# Fitting a Helical Minibinder to a Greasy, Charged Groove: Swaps from L51Y to S5G with I37Y

The target is an inhibitor I9 domain-containing protein from Rhizoctonia solani. Its chosen site poses a mixed chemical problem. Oily side chains (I22, F56, I58, L59, V84, L91, I94) lie among charged ones (D57, E86, R87, R88, D95), and stretches of backbone are open to hydrogen bonding. A binder has to cover the oil without stranding the charges.

Target sequence: MQASGRVPISRAGDSAIPGTYIVTLKPDCNLKSHLDSMKQTHQDATPSQFQVIHEFDILKGYQAKLGGPVLDHLTQRNDVKAIVEERRGTLDGIDALDGGY

The binder is an 82-residue minibinder made of helices. At the start, its helix 3 lies over target F56 to L59, the loop before that helix runs beside target R87 to G89, and helix 2 reaches target L91, I94 and L97.

Starting binder sequence: SPNMSEDDLLMALLIKANPKIAGPYERTARRKVKRAIREWRRKNPGKEVTLSSALQIAEAAIADEPPEIQKRIMARILEILL

Predicted structure:
Amino acid sequence: MQASGRVPISRAGDSAIPGTYIVTLKPDCNLKSHLDSMKQTHQDATPSQFQVIHEFDILKGYQAKLGGPVLDHLTQRNDVKAIVEERRGTLDGIDALDGGY
Amino acid sequence: SPNMSEDDLLMALLIKANPKIAGPYERTARRKVKRAIREWRRKNPGKEVTLSSALQIAEAAIADEPPEIQKRIMARILEILL
């Protein structure tokens, strides 16, 4: 087990919307418990440091403004699967979902 | 049923034993997502989607599919959009 197993942040480069992220959790973890823990730990955070914008229904995760020590904390949590910078996207990849039509 | 209906649990177990069972359900779900995205583009010409809004559109489009299929499709969509 690596002691420095930080969760990498998927950065979006020129497409990035800075300061906003999507966080997903590992399958055996509970989203409500995670968010309650984050709110308690970071109760003094400003909105730019910690503000949940949307909780996904099926995807176990959420969209939030994250910054500074809150983002660093998330990279070290055992319940976090991925941290993805919000991005302007195209829907070109979605056209490929149908598998060749 | 407890946390998951008996039918939902059976579906998850059957797919674990034979992944091909998911195929027809996944095709239906993919079609629903693609249709929802095309409709959004038509209603919002010239607008860019964000990763979060694309995920929200997709979740709404497949909310009536079996939970295991919903999970598999959303994971696939996230992979494709990154």

Structures and outcomes alike are computed: a structure prediction model's own interface score ranks the designs, and nothing here has been tested in the lab. Each round tries a swap on the parent, the best design so far. Try guessing before you read each result.

## Round 1: L51Y

L51 opens helix 3, with its side chain against target I22 and R87. What happens if it becomes a larger, partly polar tyrosine?

Result: L51Y is predicted to be damaging, so the parent stays. The backbone hydrogen bonds to target E86 and R87 survive, as does the contact with R87, but Y51 no longer touches I22. A likely reason is that leucine suits this oily spot better than a bulkier ring carrying a hydroxyl.

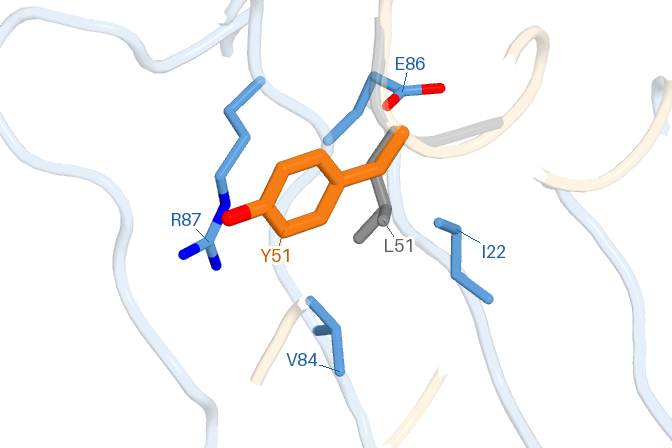
Close-up of L51Y, with the old side chain in gray, the new one in orange and target residues I22, V84, E86 and R87 in blue. Throughout, dashed lines are the polar contacts of just the one model drawn; the text goes by what most predictions agree on, which may be fewer bonds.

## Round 2: L55A with L82N

L55, on helix 3, sits against target F56 and L59. L82, at the chain's end, rests on target V84. What if the first is cut down to alanine while the second becomes polar asparagine?

Result: Together, L55A and L82N are expected to hurt, and the parent is kept. A55 still meets F56 but loses L59, N82 has only marginal contact with S10 and V84, and the binder settles differently, with I37 leaving L91 and I94. Lost oily surface may be part of the cause, but this round alone cannot say which swap matters.

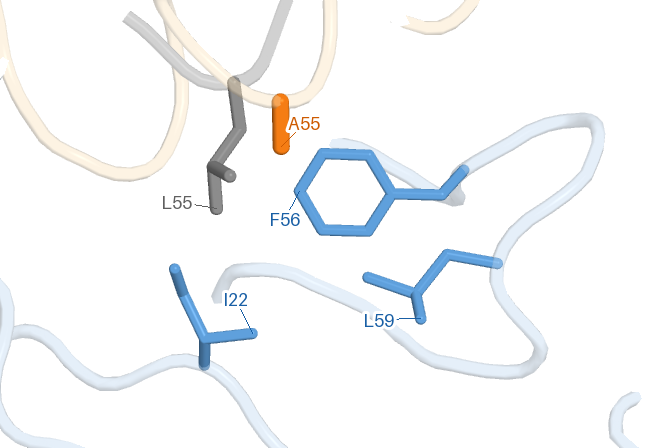
Close-up of L55A, with target residues I22, F56 and L59.

## Round 3: R30K

R30, on helix 2, lies along target L97 and hydrogen-bonds to its backbone. Can lysine, also positively charged, stand in?

Result: R30K is predicted to be tolerated, with affinity about level, and the parent does not change. K30 keeps the contact with L97 but loses the hydrogen bond. That bond seems to count for little in the prediction.

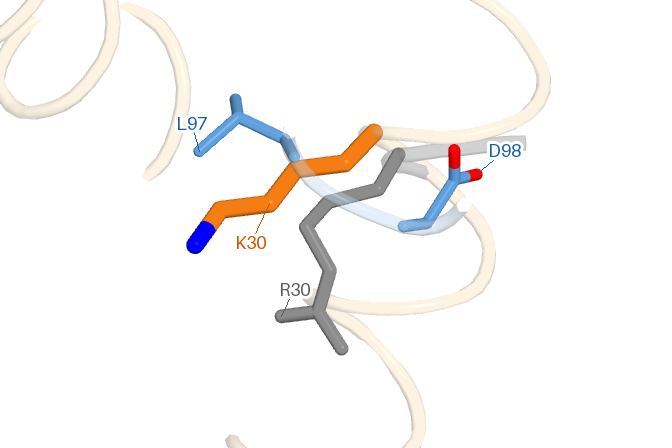
Close-up of R30K, with target residues L97 and D98.

## Round 4: P24L

P24 sits in a binder loop, away from the target. Does leucine there change anything?

Result: P24L is predicted to be neutral, and the parent stays. Neither residue has a lasting contact with the target, which fits the flat outcome.

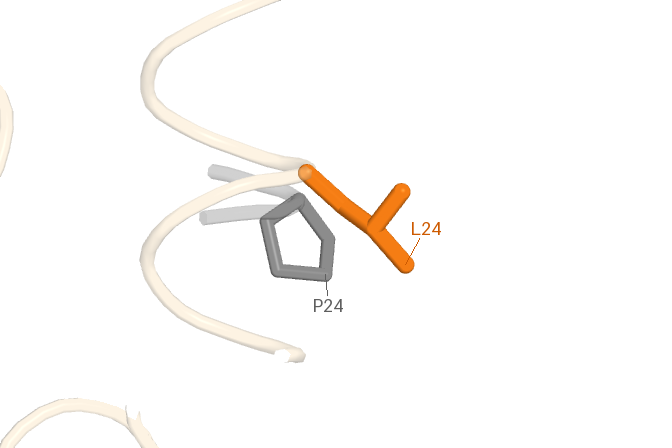
Close-up of P24L, where no target residue is close enough to be drawn.

## Round 5: L82N

Here L82, the terminal residue beside target V84, becomes asparagine on its own. Does a polar end help or hurt?

Result: L82N is predicted to be advantageous, and it becomes part of the new parent. N82 stays against V84 and adds a hydrogen bond to target S10, a plausible source of the gain because leucine's side chain cannot form one. Contacts elsewhere also move: E6 and L13 now reach target L91 and L97, while R30 and I37 let go of L97 and I94. Set beside round 2, this result points to L55A as the harmful half of that pair.

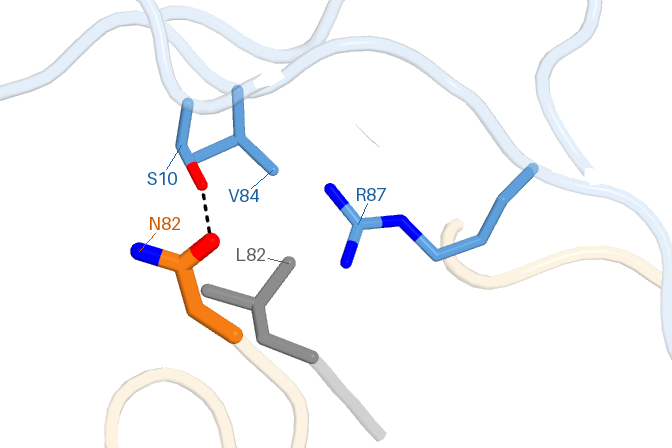
Close-up of L82N, with target residues S10, V84 and R87.

## Round 6: E48N with L78N

E48, in the loop before helix 3, lies against target R88. L78, on helix 4, touches target L59. What if both become asparagine?

Result: Predicted affinity is lower for E48N with L78N, and the parent holds. N48 loses its contact with R88, while N78 keeps L59 and adds T24. The hydrogen bond from N82 to S10 also disappears. Removing a negative charge beside a positive one may contribute, but the two swaps are not separated.

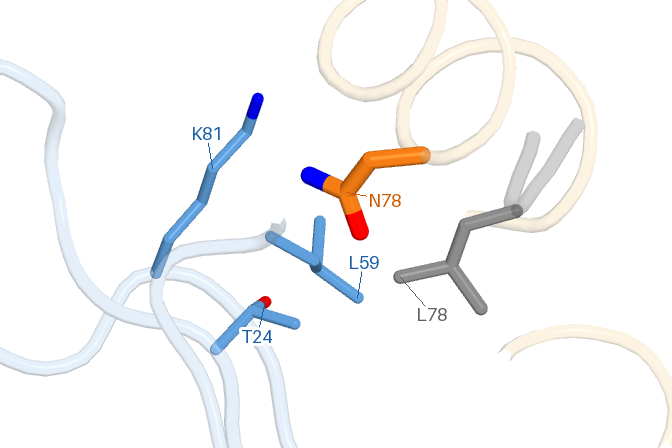
Close-up of L78N, with target residues T24, L59 and K81.

## Round 7: L9F with I62R

L9, on helix 1, touches target L91. I62, on helix 3, covers target I58. What do a larger aromatic at 9 and a charged arginine at 62 do together?

Result: L9F with I62R is expected to hurt, so the parent remains. F9 actually gains company, meeting G89, T90, L91 and I94, whereas R62 loses I58. Charge replacing oil beside I58 is a reasonable suspect, though the pair is never split and the whole binder shifts.

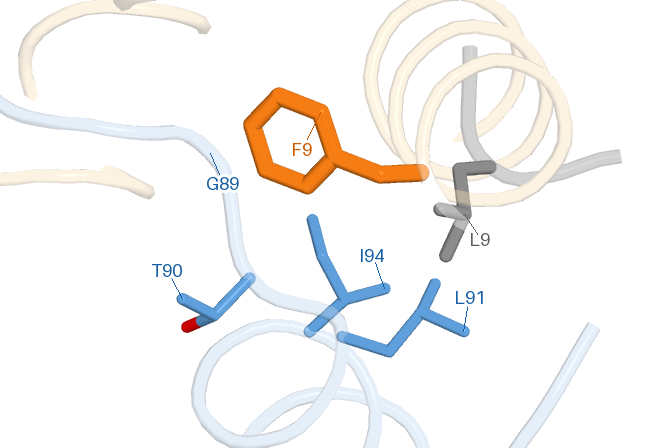
Close-up of L9F, with the old binder laid onto the new pose and target residues G89, T90, L91 and I94.

## Round 8: I37W

In the current parent, I37 on helix 2 has no lasting target contact. Can a broad tryptophan make one?

Result: I37W makes little predicted difference, and the parent stays. W37 does reach target L91 and I94, and R30 and V33 return to L97. But the binder moves, and E6, L13 and T50 give up contacts with L91, L97 and E86. The gains and losses may roughly cancel.

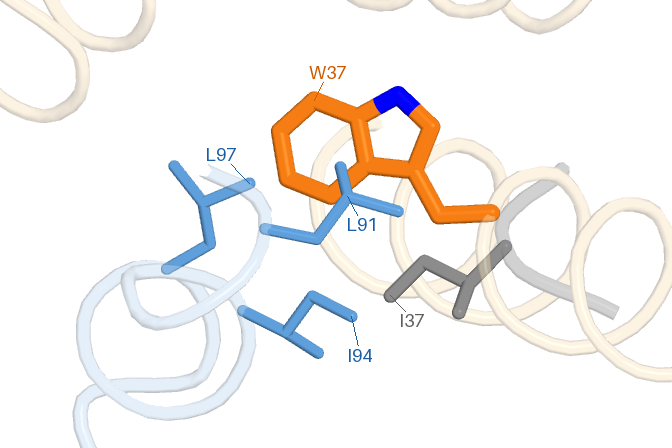
Close-up of I37W, with the old binder laid onto the new pose and target residues L91, I94 and L97.

## Round 9: E59D

E59, on helix 3, lies against target F56, D57 and I58, and its side chain hydrogen-bonds to the backbone of D57, I58 and L59. Aspartate has the same charge on a shorter arm. Is that enough?

Result: E59D is predicted to be severely damaging, and the parent is kept. D59 still makes the hydrogen bonds, and its negative charge still sits near that of D57, but it no longer touches F56. The shorter side chain probably fits this spot less well, though the listed contacts hardly account for so large a drop.

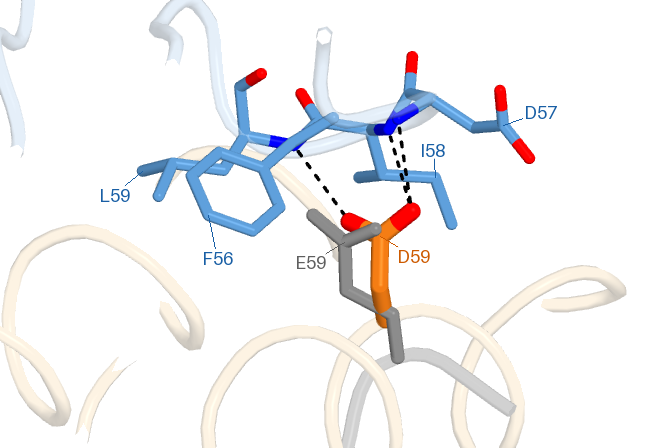
Close-up of E59D, with target residues F56, D57, I58 and L59.

## Round 10: L13R with I37L

L13, on helix 1, touches target L97, while I37 on helix 2 touches nothing steadily. What if 13 becomes charged and 37 becomes leucine?

Result: L13R with I37L is predicted to be tolerated, leaving the parent in place. R13 loses L97, while L37 gains L91 and I94. The binder shifts, and K34 forms a salt bridge with target D95 as E6 leaves L91. Contacts are exchanged rather than clearly added.

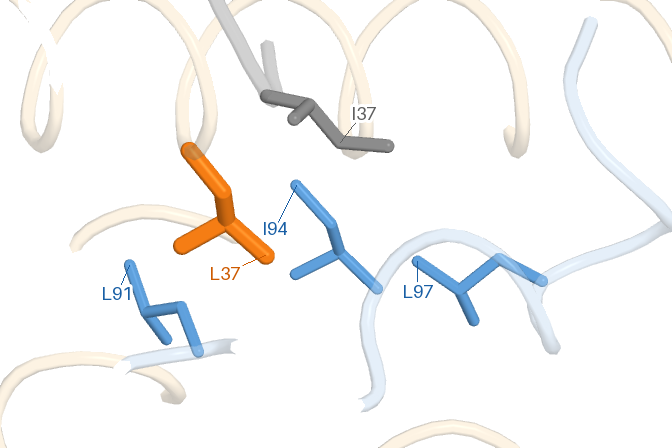
Close-up of I37L, with the old binder laid onto the new pose and target residues L91, I94 and L97.

## Round 11: L13F

The same helix 1 position now receives a large, oily phenylalanine. Does it hold target L97 better than L13 does?

Result: L13F brings no real predicted change, and the parent stays. F13 has no steady contact with the target, while R30 takes up L97 again, both by touch and by a hydrogen bond to its backbone. The contact made by L13 appears dispensable.

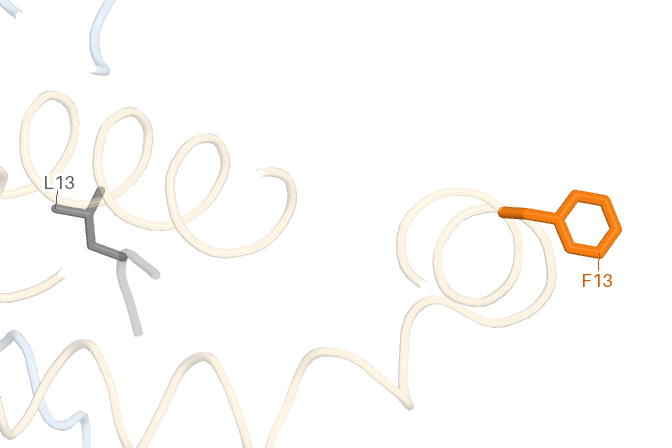
Close-up of L13F, with the old binder laid onto the new pose and no target residue close enough to be drawn.

## Round 12: L13R with N82Q

Arginine returns at 13, and N82, which bonds to target S10, becomes the longer glutamine. Does the extra length matter?

Result: L13R with N82Q is predicted to be about neutral, so the parent is unchanged. Q82 keeps both the hydrogen bond to S10 and the contact with V84, as might be expected from a side chain ending in the same amide group. R13 loses L97, which R30 picks up.

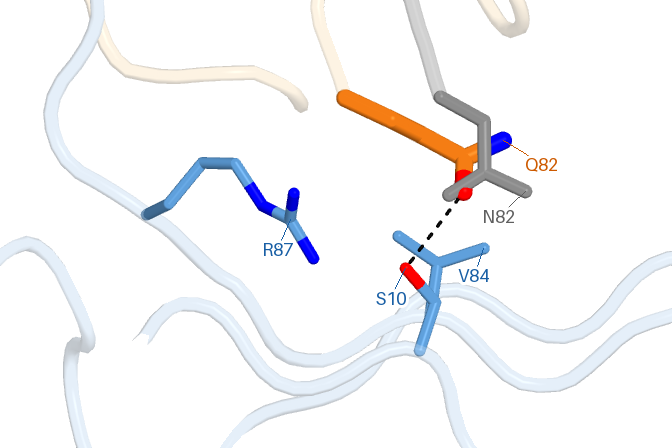
Close-up of N82Q, with target residues S10, V84 and R87.

## Round 13: Y25S with E59D

Y25, on helix 2, does not meet the target. E59 is the helix 3 residue bonded to the target's backbone from D57 to L59. What if they become serine and aspartate?

Result: Y25S with E59D is predicted to be damaging, and the parent holds. S25 makes no target contact either, while D59 loses F56 and the hydrogen bond to L59. This agrees with round 9, where the shorter acid is harmful alone. Any effect of Y25S stays hidden.

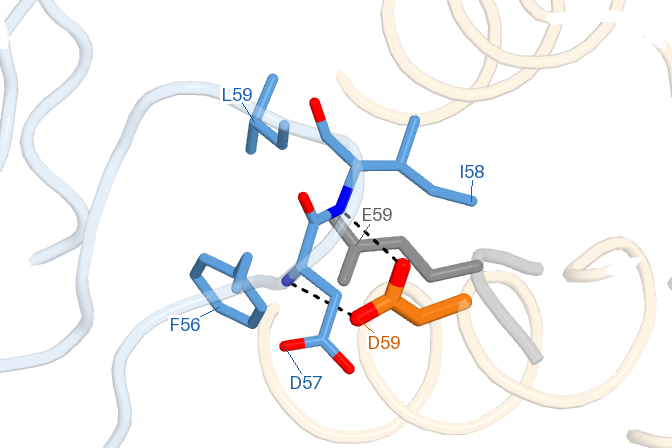
Close-up of E59D, with target residues F56, D57, I58 and L59.

## Round 14: V49W with K71R

V49, in the loop before helix 3, touches target L91 and pairs backbone to backbone with G89. K71, on helix 4, only grazes I58. What do tryptophan and arginine do here?

Result: V49W with K71R is predicted to be tolerated, and the parent stays. W49 keeps both of the old contacts and R71 still only grazes I58, which fits a level result. The added bulk brings no new lasting contact.

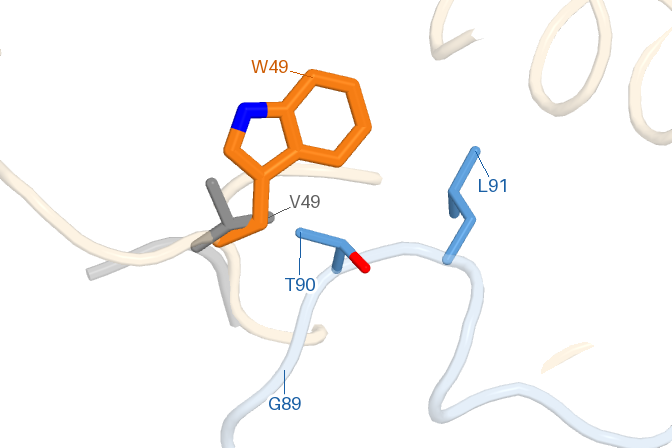
Close-up of V49W, with target residues G89, T90 and L91.

## Round 15: L9Y with Q70V

L9, on helix 1, touches target L91, and Q70, on helix 4, covers target I58. What if they become tyrosine and valine?

Result: Predicted affinity barely moves with L9Y and Q70V, and the parent is retained. Y9 loses L91, while V70 keeps I58. The binder shifts, bringing R30 back to L97 and K34 into a salt bridge with D98, which may offset the loss.

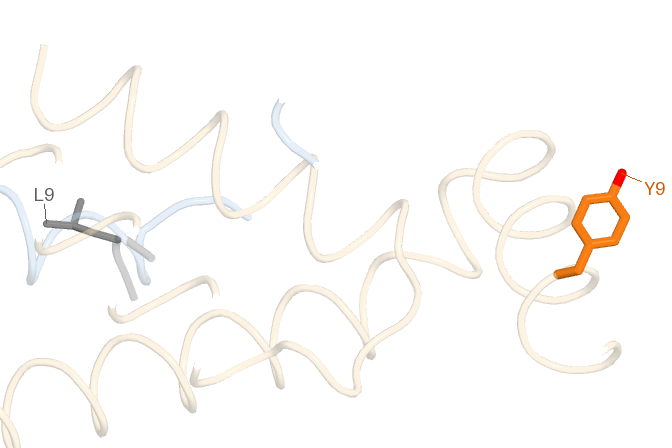
Close-up of L9Y, with the old binder laid onto the new pose and no target residue close enough to be drawn.

## Round 16: L13F with S52T

S52, on helix 3, hydrogen-bonds to target Q63 and E86. Threonine keeps the hydroxyl and adds a methyl. How does it fare alongside L13F?

Result: L13F with S52T is predicted to be neutral, and the parent stays. T52 keeps its hydrogen bonds and adds contact with F56, though Q56 lets go of that same residue. Keeping the hydroxyl is a likely reason the swap is tolerated.

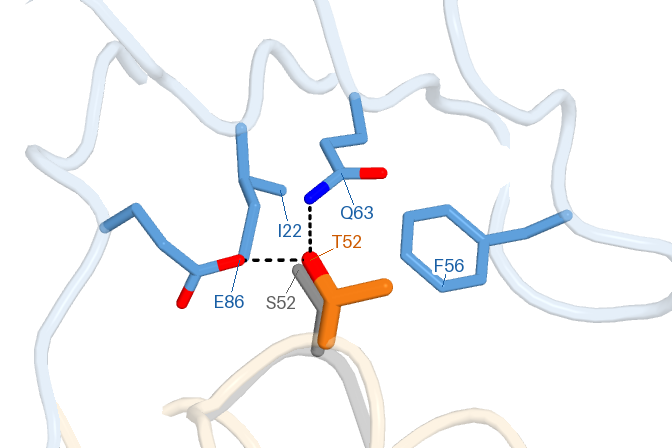
Close-up of S52T, with target residues I22, F56, Q63 and E86.

## Round 17: S5G with I37Y

S5 sits in a loop near the start of the chain and I37 on helix 2. Neither holds the target in the parent. What if they become glycine and tyrosine?

Result: S5G with I37Y is predicted to be advantageous, and both swaps are carried forward. Neither new residue has a steady target contact, so their own contacts do not explain the gain. Around them, E48 gains a hydrogen bond to the backbone of G89, L10 meets L91 and L51 reaches V84, while V49 and T50 lose hydrogen bonds. The credit cannot be divided between the two.

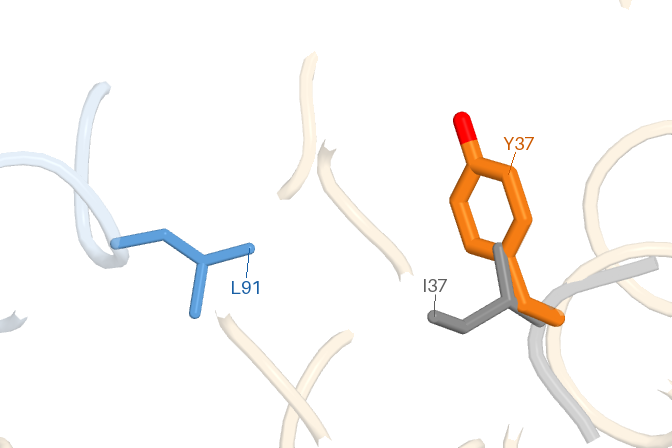
Close-up of I37Y, with target residue L91.

## The final design: L82N, S5G and I37Y

The best design overall is the one from the last round. It carries three swaps, and its predicted affinity is far higher than that of the start.

Final binder sequence: SPNMGEDDLLMALLIKANPKIAGPYERTARRKVKRAYREWRRKNPGKEVTLSSALQIAEAAIADEPPEIQKRIMARILEILN

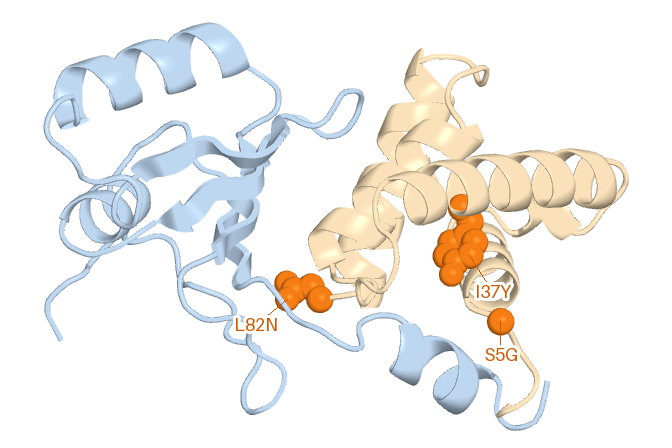
The whole final complex, with the target in pale blue, the binder in pale orange and the side chains that differ from the start as orange spheres.

## What this target wants from a binder

The predictions favor a binder whose helix 3 does most of the work. Position 51 wants a compact oily side chain near target I22, V84 and R87; tyrosine is predicted to hurt. Position 55 wants leucine's full size against F56 and L59, since alanine appears to be the harmful part of its pair. Position 59 wants glutamate, and the shorter aspartate does badly both times it is tried. Position 52 wants a small hydroxyl side chain facing Q63 and E86, and serine and threonine both seem to serve.

At the chain's end, position 82 favors an amide that can bond to S10 while resting on V84. Asparagine is expected to beat leucine, and glutamine looks acceptable.

Two preferences are less certain because the swaps came in pairs. Keep an acid at 48, where it faces R88, and keep an oily residue at 62, over I58.

Helix 1 and helix 2 are more forgiving. Positions 13 and 30 accept changes with little predicted effect, and new contacts made from position 37 bring no clear gain. Tyrosine there is part of the best design, for reasons the contacts do not show.

Above all, avoid trimming side chains that fill the oily patch around F56 to L59, and be wary of putting charge over I58. Judge a swap by the whole interface, because a new contact in one place often costs another elsewhere.